User: Which surface of the target does this minibinder cover? The target is the tRNA-binding domain of methionine--tRNA ligase from Borrelia turicatae.

Target sequence: FSEKVCLKVVQIKTIERNPDAEKLFILKLDDGTPDGKQIVSSLADYYKEEKLIGKHIIIVDNLKPAKFRGIKSEGMLIATEDENKNFKVIIVEDFKDNPIPGERII

Starting binder sequence: GREALIEASFDSLIAILRREPGGDRAIRLIRSDPDERALAYRQLREAADQHAEDEAFERFSESEDGRDDLFMIAHNFTLRAIFKGTNFTPIF

Backbone model:
């Protein structure tokens, strides 16, 4: 599993919208590196930006970069999914300290 | 017509998956699970419809933007195949 998929904790810094892609959030992420990462995700119908900004999420970090609807995406967000295909974004918390962006899930 | 375009785009998606690590599991998932196959067609239709007002609709699977969209859909199904049987799912 870990040889094919790299999961990392990242922090959502900003969320942008594209009027030509109403269902997409463009997430700018702190991944522990100076440049950070950008991903796209179809979350706009399910979450308001204010609920997500600042949160620590889990992404697949070792995908080949691609574009969707002309927008660069460098990973993919992980959610839970129930039996009815409803999903919930996974939020990482640590009671002692904030999670450290860039930490790998093993 | 539009259905022929979608079927050609499906063939292109399969071709991409054959060349990707883990893509064989994604192909088996799409071919064997009707819900996963329906999701693949839905994502292909939505991507093609987003290009309907320009040349991308008529040559979706061959245009640069259409190929980019196909790679993202392929990544989605590669991950869905990996997470099959868990309570986790990729969201793009």
């Amino acid at each position: 599993f870990s040889e094919k998929v790299c999961l990392k904790v990242v922090q959502i810094k900003t969320i942008e919208r594209n009027p030509d892609a109403e269902k997409l959030f463009i997430l700018k992420l702190d991944d522990g590196t100076p440049d950070g990462k950008q991903i796209v995700s179809s979350l706009a119908d399910y979450y308001k930006e204010e609920k997500l900004i600042g949160k620590h999420i889990i992404i697949v970090d070792n995908l080949k970069p691609a574009k969707f609807r002309g927008i660069k995406s460098e990973g993919m967000l992980i959610a839970t999914e129930d039996e009815n295909k409803n999903f919930k974004v996974i939020i990482v918390e640590d009671f002692k300290d904030n999670p450290i962006p860039g930490e790998r899930i093993i | 017509g539009r259905e022929a375009l979608i079927e050609a785009s499906f063939d292109s998606l399969i071709a991409i998956l054959r060349r990707e690590p883990g893509g064989d599991r994604a192909i088996r998932l799409i071919r064997s699970d009707p819900d996963e196959r329906a999701l693949a067609y839905r994502q292909l239709r939505e991507a093609a419809d987003q290009h309907a007002e320009d040349e991308a609709f008529e040559r979706f699977s061959e245009s640069e933007d259409g190929r980019d969209d196909l790679f993202m859909i392929a990544h989605n199904f590669t991950l869905r195949a990996i997470f099959k049987g868990t309570n986790f799912t990729p969201i793009f």

Expert: It covers a largely hydrophobic patch of strands, bordered by loops rich in lysine and arginine. The binder lays its fifth helix across this patch and pairs a short C-terminal strand with the target's backbone. All structures and binding effects here are computed, not measured.

User: What does D69H do to the binder?

Expert: D69H is predicted to weaken binding. Binder D69, in the fifth helix, rests against target F68 and hydrogen-bonds to the backbone of target R69. Histidine may be a poor substitute for that small acceptor, though the mutant has no reliable pose to show it.

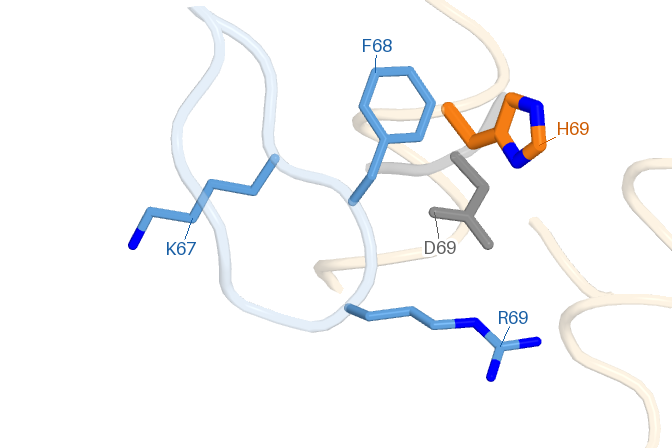
D69H beside target K67, F68 and R69, with the old side chain gray, the new one orange and target residues blue. In every panel, a dashed line is a polar contact in that particular model; the discussion ignores those that don't recur across predictions.

User: And I91Y, near the C-terminus?

Expert: Predicted binding is reduced with I91Y. Binder I91 nestles against target L77, A79 and F87, while its backbone bonds to target S41 and L77. The tyrosine's placement is uncertain, but its larger, polar-tipped ring may not fit there.

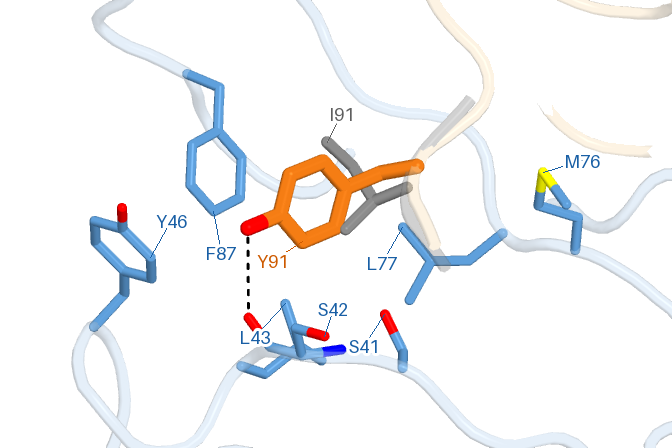
I91Y with target S41, L77, F87 and their neighbours.

User: What about D69Y together with R80Y?

Expert: D69Y with R80Y is expected to hurt badly. Replacing binder R80 removes a positive charge near target K85, which might seem useful, but the pair also gives up the backbone-binding aspartate. The mutant cannot be placed reliably, and the two effects cannot be separated.

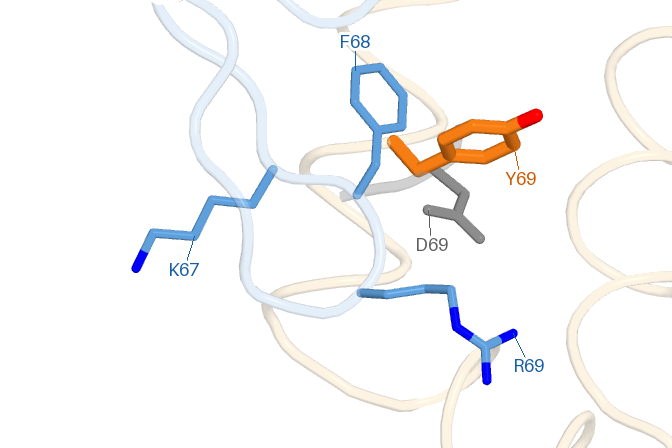
D69Y beside target K67, F68 and R69.

User: How does D68I with D69T fare?

Expert: Predicted binding is much weaker with D68I and D69T. The two binder aspartates lie along the target loop from K67 to R69, where negative charge plausibly suits the basic surroundings. Both charges disappear, and the new contacts are uncertain.

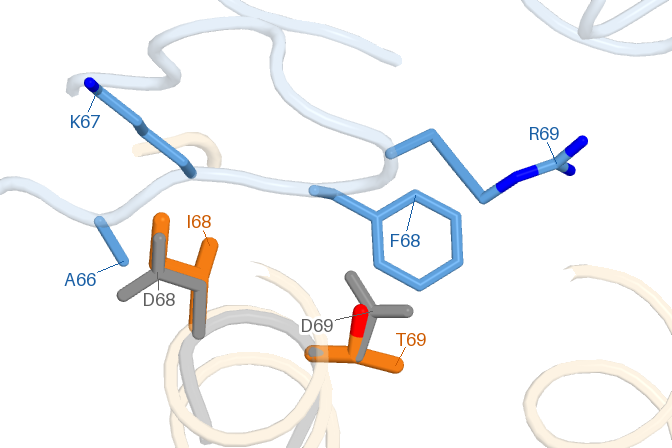
D68I and D69T, laid onto the parent's pose, with target A66, K67, F68 and R69.

User: And D68Q with H75Y?

Expert: D68Q with H75Y is predicted to be deleterious. Binder D68 touches target K67, while binder H75 meets target L63 and hydrogen-bonds to the backbone of K64. Lost charge or added bulk could be responsible, but there is no dependable pose to consult.

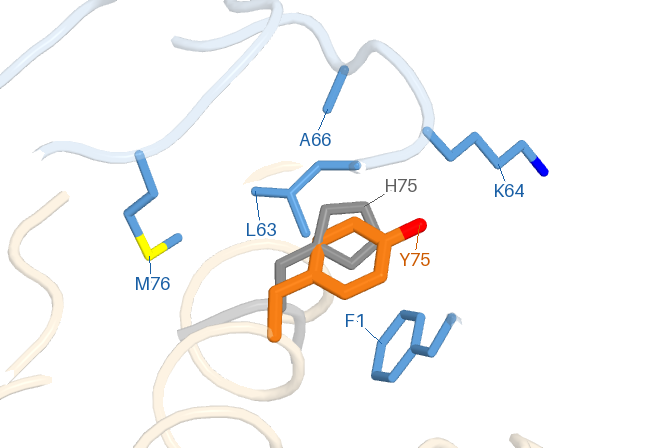
H75Y among target F1, L63, K64, A66 and M76.

User: What happens with F88Y and F92W?

Expert: F88Y and F92W together reduce predicted binding. In the binder's strand, F88 lies on target T80 and I90, and the terminal F92 lies on target F68 and M76. Either larger ring may crowd its site, although their positions are unresolved.

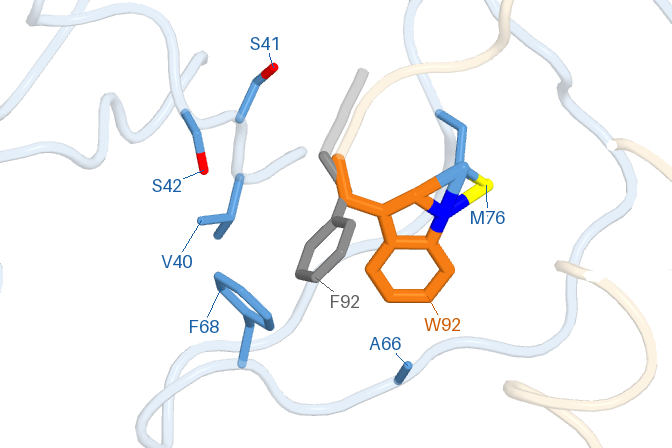
F92W with target V40, S42, F68, M76 and nearby residues.

User: What does M72Q do?

Expert: M72Q is expected to hurt. Binder M72 reaches from the fifth helix to target A66, F68 and S73. No trustworthy pose emerges for glutamine, but its amide probably suits this mostly nonpolar spot less well.

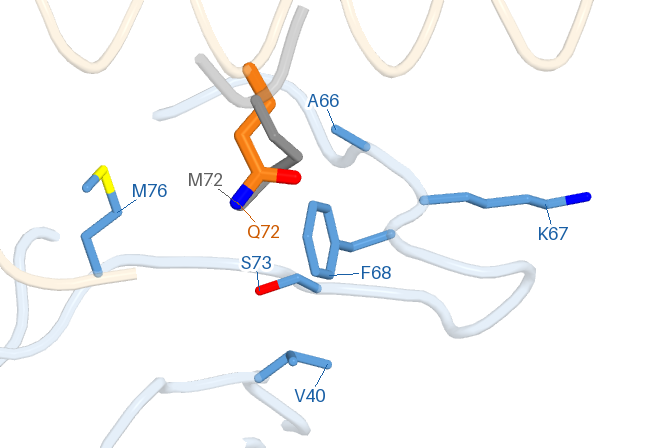
M72Q near target A66, F68, S73 and M76.

User: And H75Q?

Expert: Predicted binding is much stronger with H75Q, and this mutant becomes the parent sequence, the baseline for comparison. Histidine's packing on target L63 and bond to K64 give way to glancing contact with target L63, K64, A66 and M76. Meanwhile, binder F71 settles against target K64 and A66. The flexible glutamine may let the helix seat better, since its own contacts do not explain the gain.

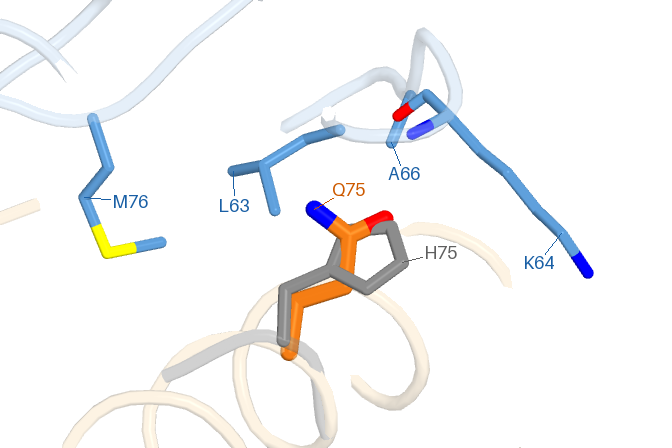
H75Q beside target L63, K64, A66 and M76.

User: What does G22I do on that background?

Expert: G22I is predicted to be neutral and is not kept. This binder loop position grazes target E3 as glycine and target S2 as isoleucine. Elsewhere, binder D33 and E36 gain salt bridges to target K85 while binder E20 loses one to target K64, with no evident net effect.

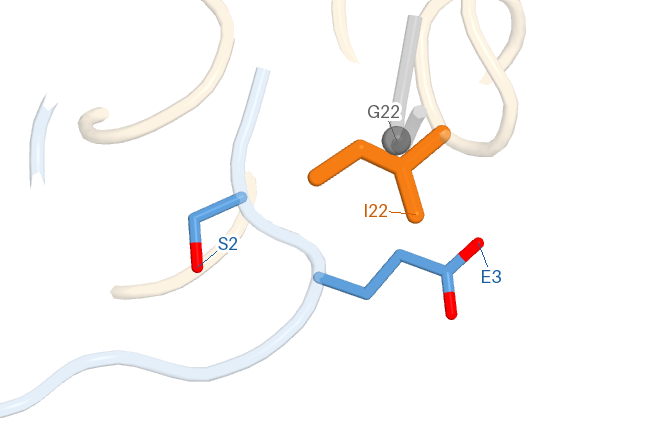
G22I next to target S2 and E3.

User: How about Q50E with L79M?

Expert: Q50E with L79M is predicted to weaken binding. Binder Q50, in the third helix, hydrogen-bonds to target R69 and the backbone of D20, whereas glutamate makes no lasting contact. Methionine keeps leucine's contacts with target V60, L63 and M76, and binder I91 loses its bond to target S41. The contacts cast suspicion on Q50E, but neither mutation is tested alone.

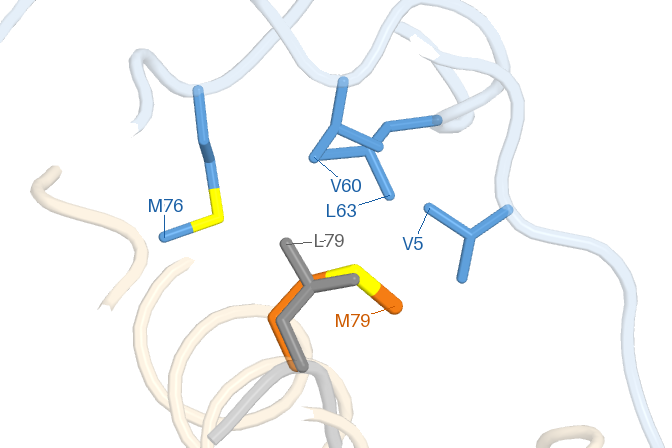
L79M among target V5, V60, L63 and M76.

User: What about D69L?

Expert: Predicted binding is greatly reduced by D69L. Leucine still touches target F68, but cannot accept the hydrogen bond from the backbone of target R69. Every mutant replacing binder D69 fares worse, suggesting that packing cannot stand in for its carboxylate.

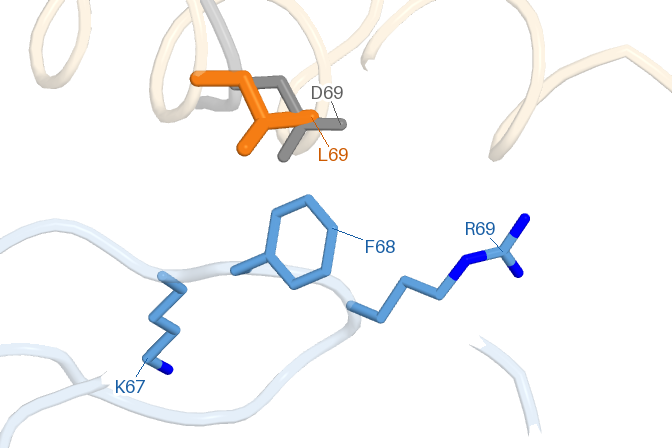
D69L beside target K67, F68 and R69.

User: And N76L?

Expert: N76L leaves predicted binding essentially unchanged, so the parent sequence stays. Leucine sits against target M76, which asparagine only brushes. However, binder D69 shifts its packing from target F68 to R69, and binder M72 leaves target S73, perhaps offsetting the extra contact.

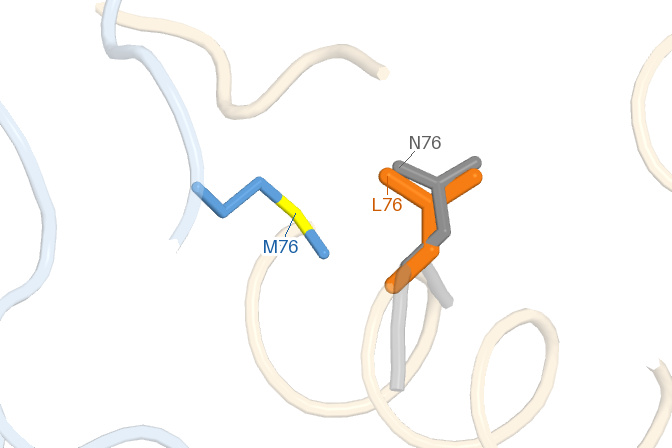
N76L next to target M76.

User: What does N87G do?

Expert: N87G is predicted to be beneficial and joins H75Q in the parent sequence. Both residues make the same backbone hydrogen bond with target E81, just before the binder's strand. Glycine may ease the turn into that strand. Among the shifts elsewhere, binder Q75 bonds to the backbone of target K64 and binder F83 reaches target V5, while binder I91 loses its bond to target S41.

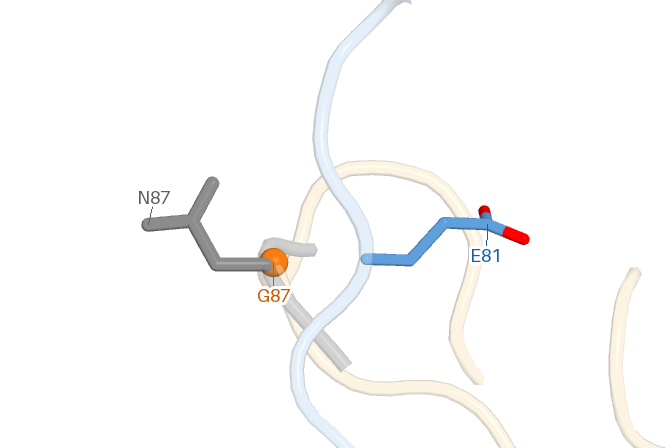
N87G next to target E81.

User: How do F88L and F92L fare together?

Expert: F88L with F92L is predicted to be neutral, and the pair is not carried forward. Binder position 88 trades target T80 and I90 for I78. Binder L92 retains the packing on target F68 and M76 and the backbone bonds to S42. Neither aromatic ring appears essential.

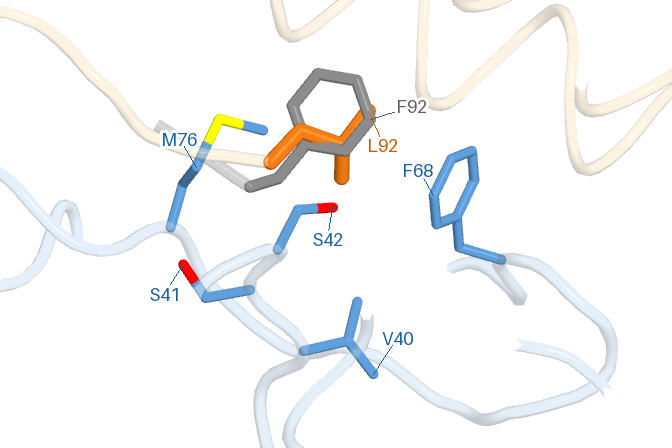
F92L with target V40, S41, S42, F68 and M76.

User: And F92L with E53T?

Expert: Predicted binding is improved by E53T with F92L, and both enter the parent sequence. Binder loop position 53 has no persistent target contact before or after, and leucine preserves phenylalanine's contacts. Elsewhere, binder D33 and E46 gain salt bridges to target K85 and K23, but these also appear in the preceding neutral mutant. The contacts offer no clear explanation, and neither mutation can take sole credit.

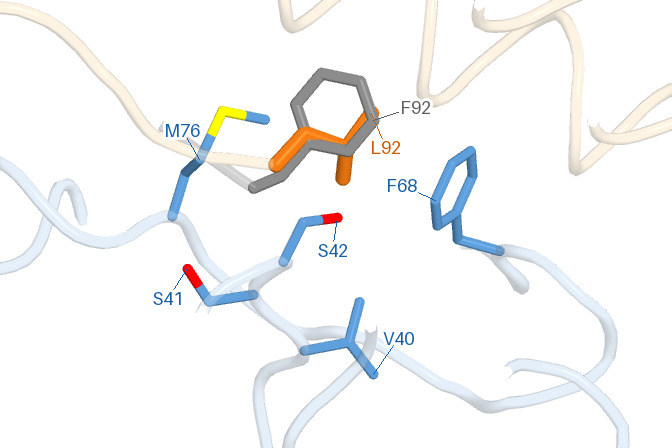
F92L beside target V40, S41, S42, F68 and M76.

User: What about L92Y?

Expert: L92Y is expected to hurt. Tyrosine keeps the contacts with target S42, F68 and M76, yet those two salt bridges vanish, along with a bond from binder Q43's backbone to target R69. Its bulk or hydroxyl may shift how the binder sits.

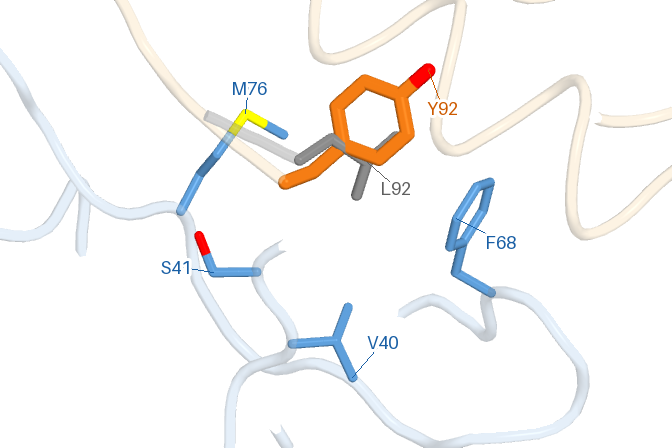
L92Y near target V40, S41, F68 and M76.

User: And E36D?

Expert: Predicted binding is about the same with E36D, which is not kept. Binder E36, in the third helix, forms a salt bridge with target K85 that the shorter aspartate scarcely reaches. That bridge apparently contributes little.

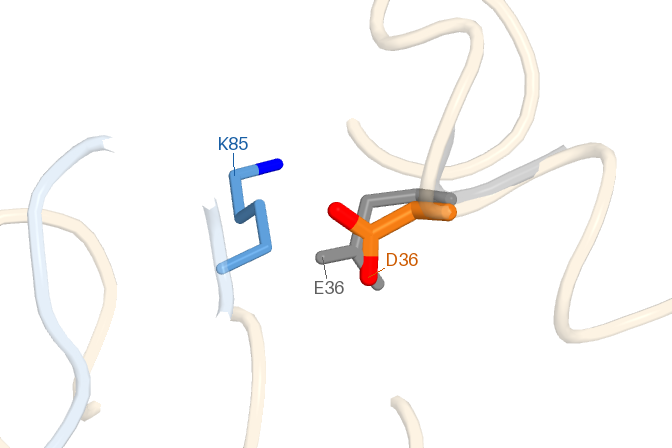
E36D next to target K85.

User: What does L92E do?

Expert: L92E is predicted to weaken binding sharply. The backbone still bonds to target S42, and the side chain still meets target F68 and M76. The same distant contacts disappear as with tyrosine, so the larger penalty probably comes from pressing a charge against nonpolar residues.

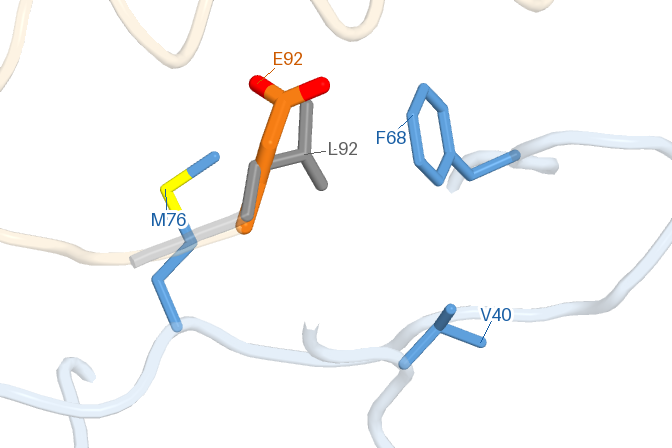
L92E among target V40, F68 and M76.

User: Which design comes out best overall?

Expert: The one carrying E53T, H75Q, N87G and F92L. Its predicted binding is much stronger than the starting binder's, and its interface is modelled with confidence.

Its sequence is: GREALIEASFDSLIAILRREPGGDRAIRLIRSDPDERALAYRQLREAADQHATDEAFERFSESEDGRDDLFMIAQNFTLRAIFKGTGFTPIL

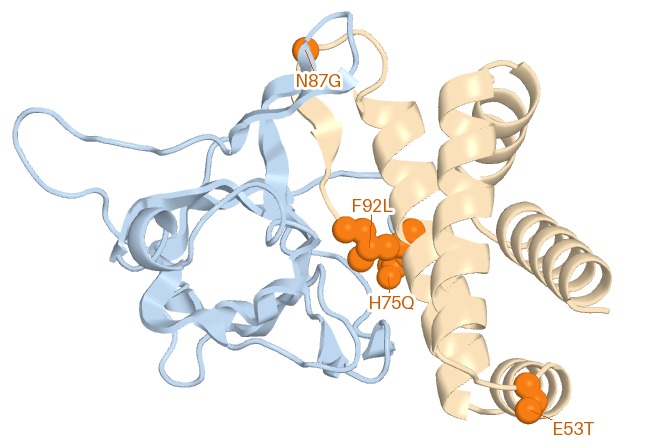
The whole final complex, with the target pale blue, the binder pale orange and side chains that differ from the start as orange spheres.

User: So what does this target want from a binder?

Expert: The predictions favor a hydrophobic centre flanked by hydrogen bonds to the target's backbone. On the binder's helix, they favor aspartate at 69 facing the basic loop, methionine over glutamine at 72, and glutamine over histidine at 75. Binder L79, I82 and F83 cover the nonpolar patch around target V5, V60 and I78, though none is tested alone.

At the binder's C-terminus, they favor glycine at 87, backbone pairing with target E81, A79, L77 and S42, and nonpolar side chains: phenylalanine or perhaps leucine at 88, isoleucine at 91, and leucine or phenylalanine at 92. They argue against replacing binder D69, placing tyrosine at 91 or 92, and putting glutamate at 92. The salt bridge from binder E36 to target K85 appears optional.